Side-chain swaps in a nanobody designed against a bacterial SiaC family protein

The target is a bacterial SiaC family regulatory phosphoprotein domain-containing protein, or possibly one domain of it: MENLIIHATEYTPHIAFDVEKNILEIKGYSYPENAMAFYAPMFDWLHGYFSRLKSQADILLNIEIIYFNSSSSKVLLDLFDLLNEQTLNKGIQSTVNWIYEEEDEDMLEFGQEFQEDFPSITFHFVKKHSE

The starting binder is a nanobody (VHH) of 123 residues: EVQLLESGGGEVQPGGSLRLSCAASGFTFSSYHMSWYRQAPGKQREWVSTIFKDGRAFYAESVKGRFTISRDNAKNTLYLQMSSLRAEDTAVYYCAKLGRRGFGDDPASVDYWGQGTLVTVKP

This is the structural model for those sequences.
């Protein structure tokens, strides 16, 4: 299967999912007016990806979202639910790098709340310093 | 105590322009994302635009290209420049302070509402 690449827009993030490296990246702003429509290709791709992924595989998800709307937060819940299902069904181990701006304590707290809801997923909270 | 005081509403002809202002007090304005919402008679309050604390702005599709949200952190003031106004823009417009972790497109994410300012676009 081919990699997934969705280029960023002013309102939507860059999505780059690499099937060979098992590295899944979401970066930018997530403020789509119709989050279900925007993210549907991502979930379709993920269903195909997980159907082919071997048991006990390790995947890395890099999330660097600067701002997201409430419908996007529900999408993140659905994404983590999907990751949790793969752990339960196939023993797939998911690591999430939650990448946040150094002074953005609110974004850090969002990541910590997701961590609490999904104890089977390993979260790393990665502080992004000004370059 | 948080206060949000809107002004600049009024009557305007189709195709006209208005500039709304919201004077904010009682919180560190520069630390919060801010939004405009509107409510037409008999309808639910709908999201219009959000401006983030870093100045990034997002708009509902129905107003994109016609409305411009801005903020002046030195004056603790939120603005909405409205142009090319249509009859369907008639509504009470509300300044909204989002919570520290507010999303800006859902009324449930709003910490505090202003009292509103009426905009009427004449038929």
């Amino acid at each position: 299967m081919e990699n997934l690449i969705i280029h960023a827009t002013e309102y939507t993030p860059h999505i780059a999912f690499d099937v060979e490296k098992n590295i899944l990246e979401i970066k930018g702003y997530s403020y789509p007016e119709n989050a279900m429509a925007f993210y549907a290709p991502m979930f379709d791709w993920l269903h195909g990806y997980f159907s082919r992924l071997k048991s006990q595989a390790d995947i890395l998800l890099n999330i660097e979202i600067i701002y997201f709307n409430s419908s996007s937060s529900k999408v993140l819940l659905d994404l983590f639910d999907l990751l949790n299902e793969q752990t339960l069904n196939k023993g797939i181990q998911s690591t999430v790098n939650w990448i946040y701006e150094e002074e953005d304590e609110d974004m850090l707290e969002f990541g910590q709340e997701f961590q609490e809801d999904f104890p089977s997923i390993t979260f790393h909270f990665v502080k992004k310093h000004s370059e | 105590e948080v206060q949000l005081l809107e002004s600049g509403g009024g009557e305007v002809q189709p195709g006209g322009s208005l500039r709304l202002s919201c004077a904010a007090s009682g919180f560190t304005f520069s630390s919060y994302h801010m939004s405009w919402y509107r409510q037409a008679p008999g309808k639910q309050r709908e999201w219009v635009s959000t401006i983030f604390k870093d100045g990034r702005a997002f708009y509902a599709e129905s107003v994109k290209g016609r409305f411009t949200i801005s903020r002046d952190n030195a004056k603790n003031t939120l603005y909405l420049q409205m142009s090319s106004l249509r009859a369907e823009d008639t509504a009470v417009y509300y300044c909204a302070k989002l919570g520290r972790r507010g999303f800006g497109d859902d009324p449930a994410s709003v910490d505090y509402w202003g009292q509103g300012t009426l905009v009427t676009v004449k038929p």

The target site combines loop residues (Glu10, Tyr11, Tyr29, Tyr31, Glu33, Tyr67, Phe68, Asn69) with helical ones (Ser70, Ser71, Ser73, Lys74, Asp106, Glu109, Phe110, Glu113). Numbering runs sequentially along each chain and follows no antibody scheme. All structures and outcomes here are computed predictions, not laboratory measurements. Each variant changes the baseline, meaning the best binder so far, and is compared with it.

1. Swapping arginine 101 to glycine scores below the starting design. In the binder's CDR3 loop, Arg101 rests against target Asp106 and Phe110 and forms salt bridges with Glu109 and Glu113. Glycine has no side chain to do either, which probably explains the loss, although the variant cannot be placed reliably on the target.

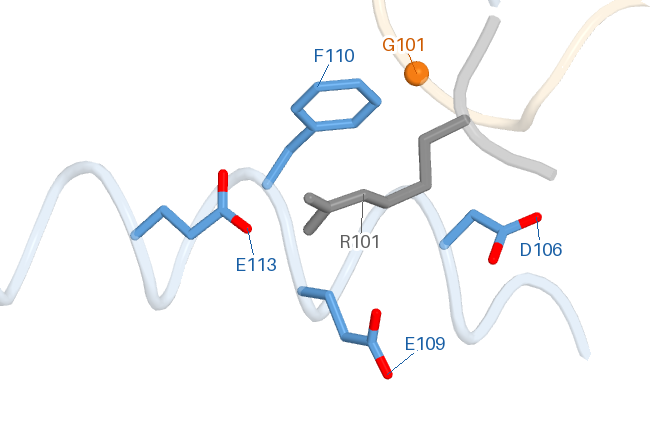
Arginine 101 (gray) to glycine (orange) is overlaid on the earlier pose, with target Asp106, Glu109, Phe110 and Glu113 in blue. The close-ups each come from a single predicted structure, whose polar contacts are dashed; the discussion ignores those that don't recur across predictions.

2. With arginine 56 to phenylalanine, arginine 101 to lysine and aspartate 105 to tyrosine, predicted affinity is far lower. In the baseline, Arg56 hydrogen-bonds to target Tyr29, Arg101 pairs with the target glutamates, and Asp105 bonds to target Tyr31, Asn69 and Ser70. The new contacts are uncertain, and no single swap can be blamed.

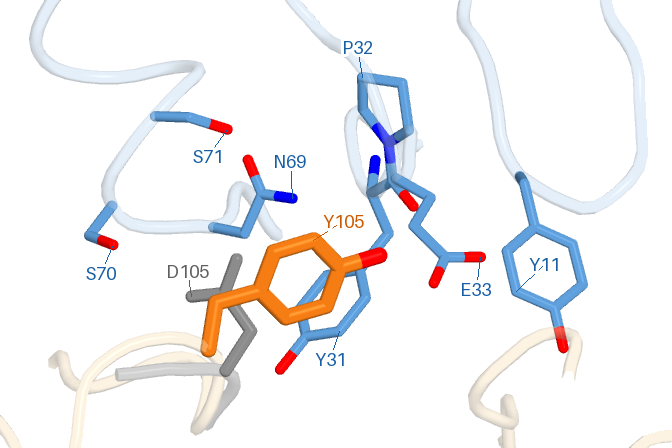
Aspartate 105 to tyrosine is overlaid on the earlier pose near target Tyr31, Asn69 and Ser70.

3. A variant combining phenylalanine 52 to threonine, phenylalanine 58 to tyrosine and arginine 100 to lysine underperforms in silico. The two CDR2 phenylalanines lie against target tyrosines, while binder Arg100 only grazes target Asp106. Lost ring packing may contribute, but the swaps are not separated and no dependable complex emerges.

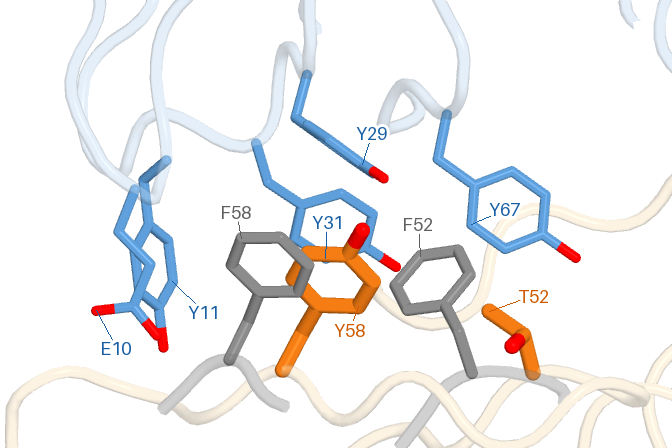
Phenylalanine 58 to tyrosine and phenylalanine 52 to threonine appear with target Tyr11, Tyr29, Tyr31 and Tyr67.

4. Together, phenylalanine 52 to arginine, aspartate 54 to glycine and arginine 101 to leucine score far below the baseline. They remove a ring against target Tyr31 and Tyr67, a hydrogen-bond partner for Tyr67, and the charge facing Glu109 and Glu113. Any of these could matter, and the variant's placement is unresolved.

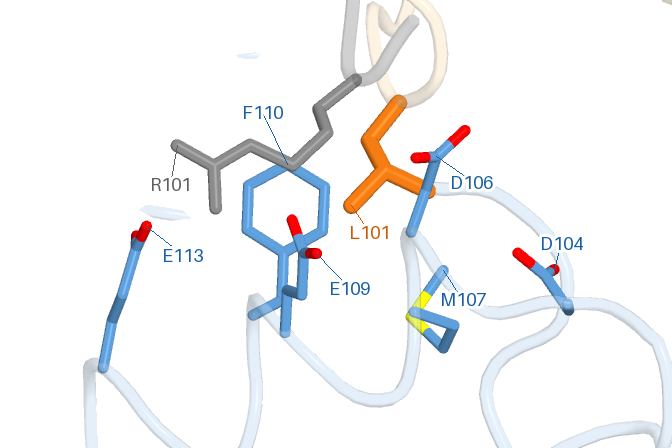
Arginine 101 to leucine is overlaid on the earlier pose near target Glu109, Phe110 and Glu113.

5. Aspartate 105 to histidine alone gives far lower predicted affinity. Binder Asp105 sits closely against target Tyr31 and Asn69 and hydrogen-bonds to Asn69 and Ser70. The variant has no trustworthy pose, but a ring may be too bulky here, which would also fit the tyrosine in variant 2.

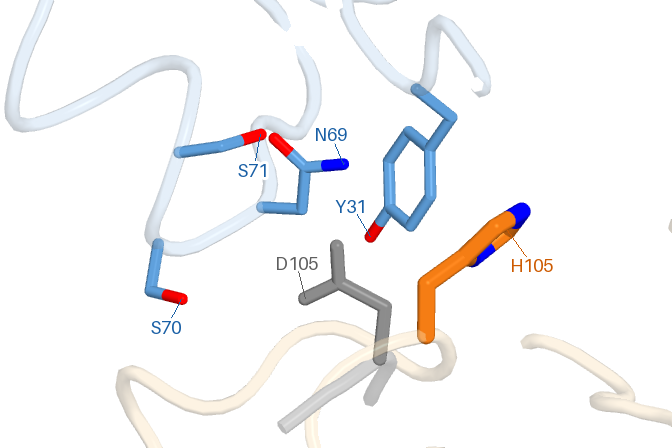
Aspartate 105 to histidine appears with target Tyr31, Asn69, Ser70 and Ser71.

6. Phenylalanine 52 to leucine scores about level with the baseline and is not kept. Leucine still touches target Tyr67 but no longer Tyr31. Binder Asp54 loses its contacts with target Tyr67, and binder Phe103 its backbone bond to target Tyr31. A new bond from the binder's Gly102 backbone to target Tyr67 may compensate.

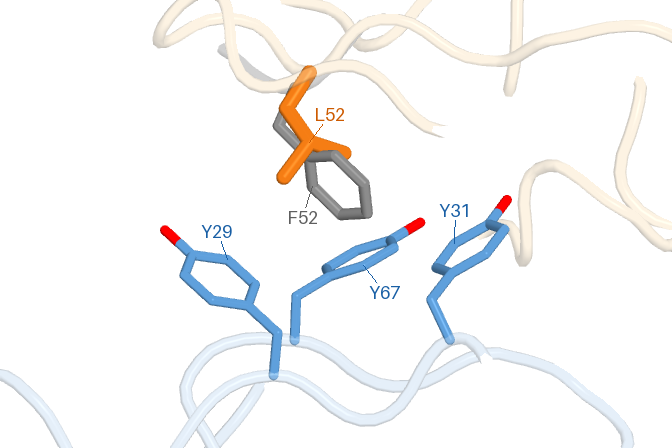
Phenylalanine 52 to leucine appears with target Tyr29, Tyr31 and Tyr67.

7. Arginine 56 to isoleucine scores far above the starting design and becomes the baseline. Arginine hydrogen-bonds to and leans on target Tyr29, whereas isoleucine gives up the bond and touches both Tyr29 and Tyr67. A compact hydrophobic side chain probably suits these rings better. The backbone bond to target Tyr31 also shifts from binder Phe103 to Gly104.

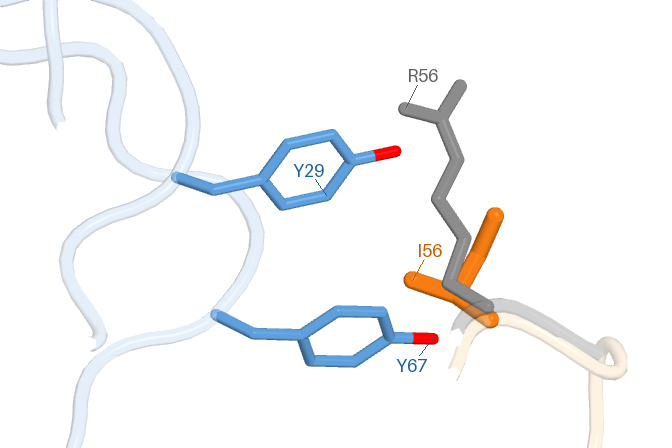
Arginine 56 to isoleucine appears with target Tyr29 and Tyr67.

8. Swapping phenylalanine 103 to glycine lowers predicted affinity. The ring's contacts with target Phe68, Asn69, Ser70, Ser73 and Phe110 disappear. Binder Thr50 and the Gly103 backbone now bond to target Tyr31 in place of binder Gly104, which apparently does not offset the lost packing.

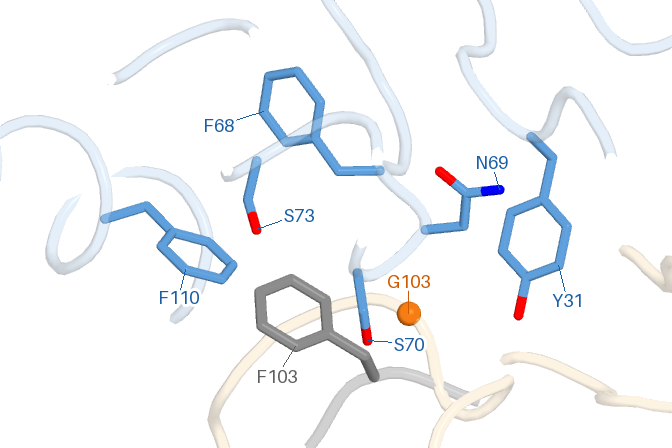
Phenylalanine 103 to glycine appears with target Tyr31, Phe68, Ser70 and Phe110.

9. The glycine 102 to valine variant underperforms the baseline in silico. Glycine has no persistent target contact, and valine only brushes target Phe110. These contacts do not explain the decline.

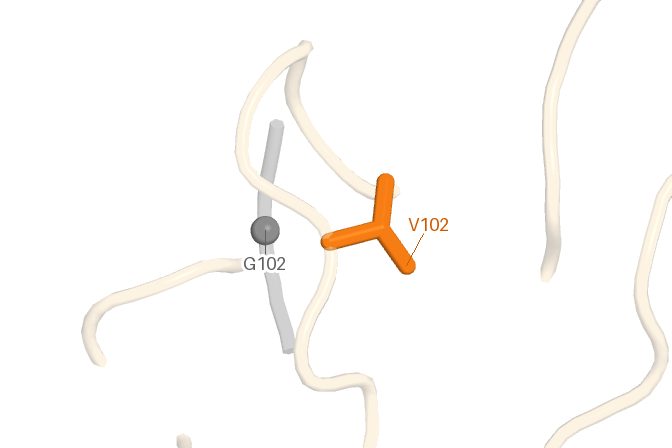
Glycine 102 to valine appears with no target residue close enough to draw.

10. Combining arginine 101 to lysine, glycine 102 to valine and phenylalanine 103 to glycine outperforms the baseline in silico, and all three carry forward. Binder Lys101 keeps the salt bridges to target Glu109 and Glu113. Valine now lies against target Ser70 and Phe110, while glycine forms backbone-to-backbone bonds with target Phe68 and Ser70. Binder Thr50 also engages target Tyr31, and binder Lys53 pairs with target Asp106. Two of these swaps are unfavorable alone, so the effects seem interdependent: removing the ring may let valine take over part of its surface.

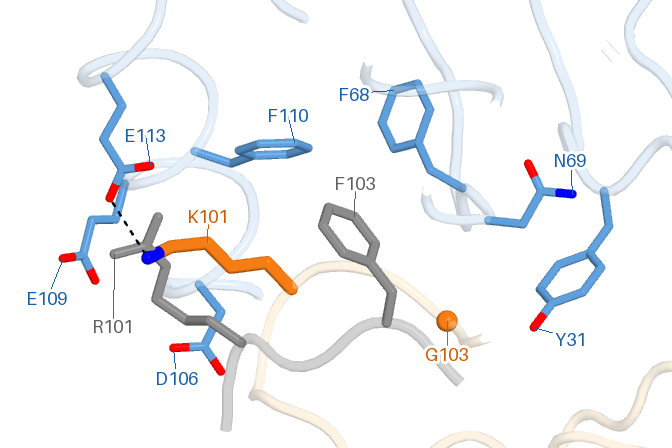
Arginine 101 to lysine and phenylalanine 103 to glycine appear with target Phe68, Glu109, Phe110 and Glu113.

11. With arginine 100 to methionine, predicted affinity is far lower. In this baseline Arg100 forms a salt bridge with target Asp106, which neutral methionine scarcely reaches. Neighboring binder Lys101 also loses its contacts with target Glu109 and Phe110, suggesting that arginine helps hold the loop against the acidic helix.

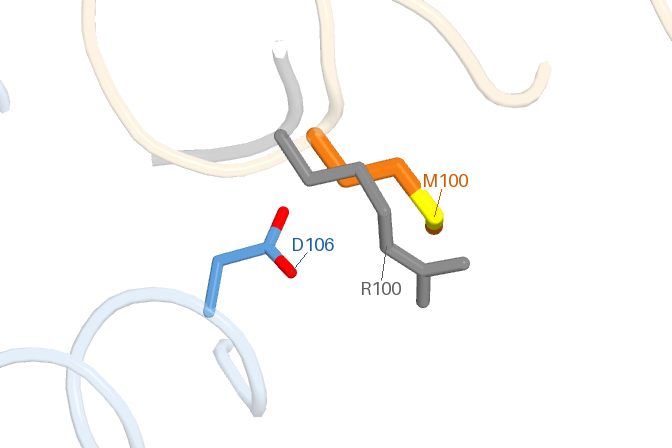
Arginine 100 to methionine appears with target Asp106.

12. Aspartate 105 to serine scores above the baseline and is retained. Serine still rests on target Asn69 and bonds to Ser70 and Ser71, though it lacks aspartate's bonds to Asn69 and the Ser70 backbone. Binder Trp47 gains contact with target Glu33, while binder Lys64 leaves target Tyr11. A small neutral hydroxyl may be easier to bury here than a carboxylate.

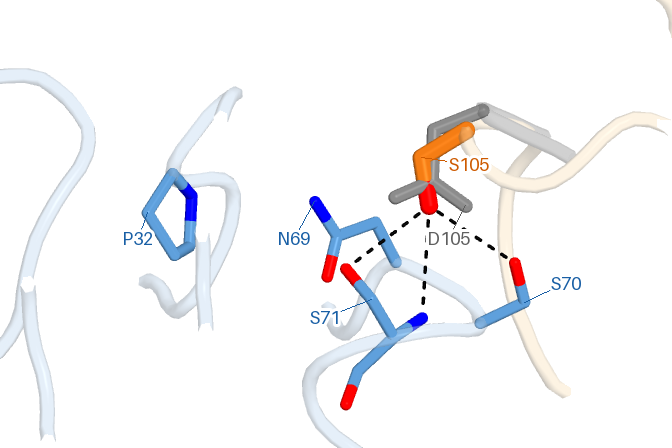
Aspartate 105 to serine appears with target Pro32, Asn69, Ser70 and Ser71.

13. Phenylalanine 58 to valine, arginine 100 to glutamate and glycine 103 to serine together underperform by a wide margin in silico. The swaps remove a ring from the target's tyrosine cluster, put negative charge near target Asp106, and add a side chain where the two backbones meet. Each is a plausible cost, but no reliable structure distinguishes them.

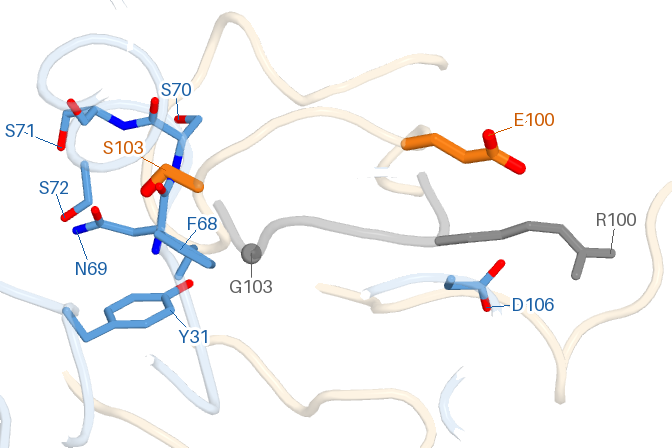
Glycine 103 to serine and arginine 100 to glutamate are overlaid on the earlier pose near target Phe68, Ser70 and Asp106.

14. Returning glycine 103 to phenylalanine scores far below the baseline. The ring regains target Ser70, Ser73 and Phe110, but the backbone bonds to target Phe68 and Ser70 vanish, and binder Val102 loses its hold on target Ser70 and Phe110. The two hydrophobic side chains appear to compete for one surface, consistent with variants 9 and 10.

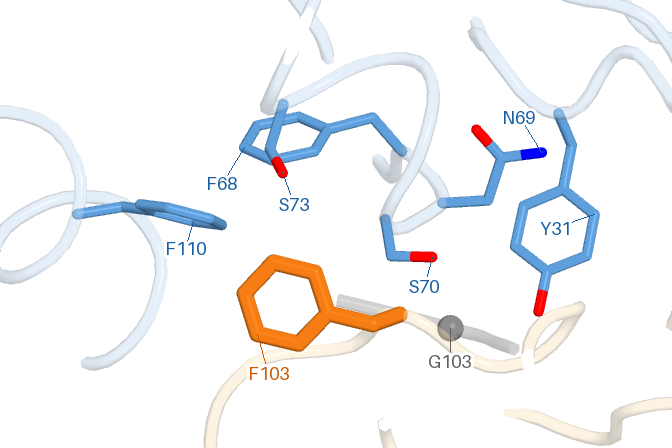
Glycine 103 to phenylalanine appears with target Phe68, Ser70, Ser73 and Phe110.

15. Swapping phenylalanine 58 to tryptophan sharply lowers predicted affinity. Binder Phe58 nestles among target Tyr11, Tyr29, Tyr31 and Tyr67. The larger indole may not fit, although the variant's position is too uncertain to show this.

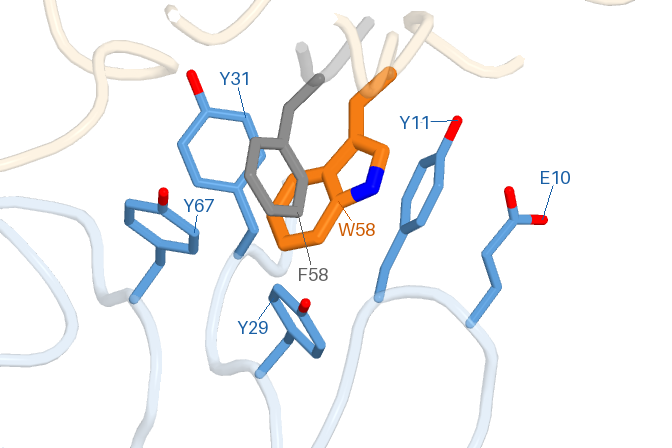
Phenylalanine 58 to tryptophan appears with target Tyr11, Tyr29, Tyr31 and Tyr67.

16. A variant with lysine 53 to proline, lysine 101 to arginine and glycine 103 to phenylalanine scores far below the baseline. Proline cannot keep lysine's salt bridge to target Asp106, whereas arginine preserves the charge facing the target glutamates. The phenylalanine is already costly alone, but the complex is poorly defined and each swap's share is unknown.

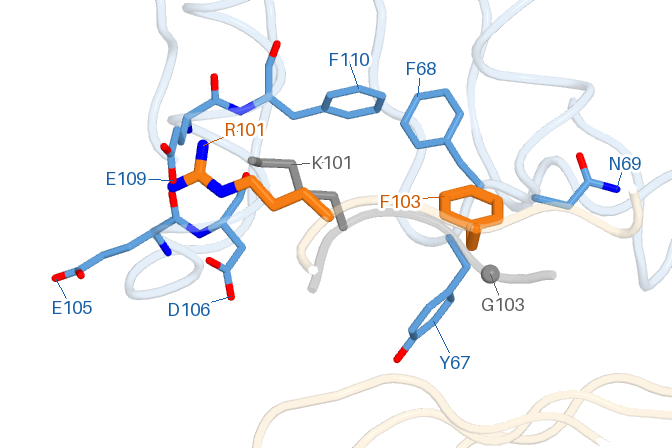
Lysine 101 to arginine and glycine 103 to phenylalanine are overlaid on the earlier pose near target Phe68, Glu109 and Phe110.

17. Phenylalanine 52 to leucine, repeated on the current baseline, gives far lower predicted affinity. As in variant 6, leucine misses target Tyr31 and binder Asp54 disengages from target Tyr67. This time binder Ile56 also trades target Tyr67 for Tyr29, and new Tyr67 contacts from binder His33 and Gly103 apparently fall short. The once neutral swap may now disturb packing that depends on the ring.

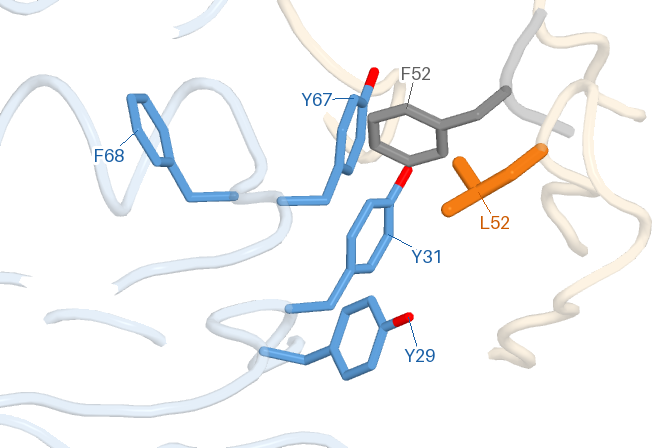
Phenylalanine 52 to leucine appears with target Tyr29, Tyr31, Tyr67 and Phe68.

18. Lysine 53 to valine strongly underperforms in silico. The salt bridge to target Asp106 gives way to a glancing contact with target Tyr67. Binder Phe58 also loses that tyrosine, and binder Ser105 its bond to target Ser70, so the charge pair may help seat the wider interface.

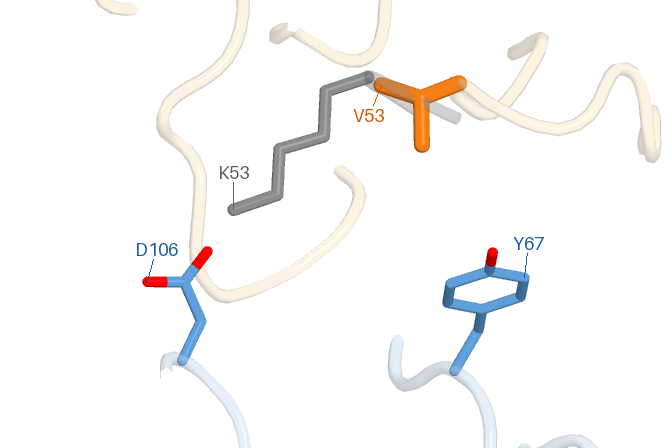
Lysine 53 to valine appears with target Tyr67 and Asp106.

The best design overall is variant 12: EVQLLESGGGEVQPGGSLRLSCAASGFTFSSYHMSWYRQAPGKQREWVSTIFKDGIAFYAESVKGRFTISRDNAKNTLYLQMSSLRAEDTAVYYCAKLGRKVGGSDPASVDYWGQGTLVTVKP

It carries arginine 56 to isoleucine, arginine 101 to lysine, glycine 102 to valine, phenylalanine 103 to glycine and aspartate 105 to serine. It scores far above the starting design, and its interface is predicted with confidence.

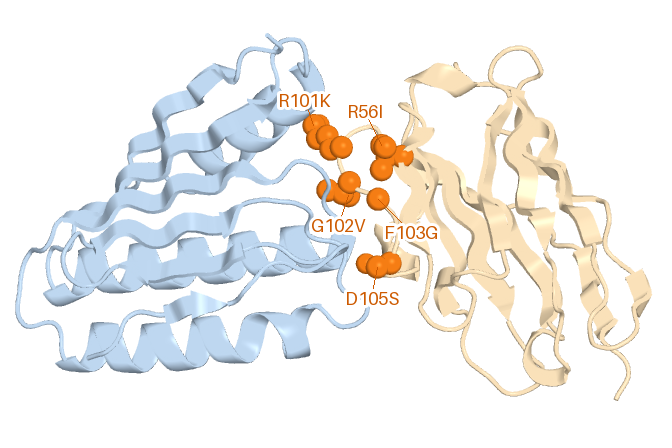
The final complex shows the target in pale blue, the binder in pale orange and the changed side chains as orange spheres.

Against the target's Tyr11, Tyr29, Tyr31 and Tyr67, the predictions favor a closely fitted hydrophobic face of binder Phe52, Ile56 and Phe58. Binder Trp47, Thr50 and Asp54 add contacts there, though none is tested alone. Along the target's acidic helix, they favor positive side chains: binder Lys53 and Arg100 beside target Asp106, and binder Lys101 beside target Glu109 and Glu113.

At target Phe68 through Ser71, the predictions favor a close approach by CDR3. Binder Val102 supplies packing and Gly103 pairs with the target backbone, an arrangement favored when introduced together with Lys101, while a small polar serine suits position 105. In this design, the predictions disfavor rings at binder positions 103 and 105, a larger ring at 58, leucine at 52, and loss of positive charge at 53, 100 or 101.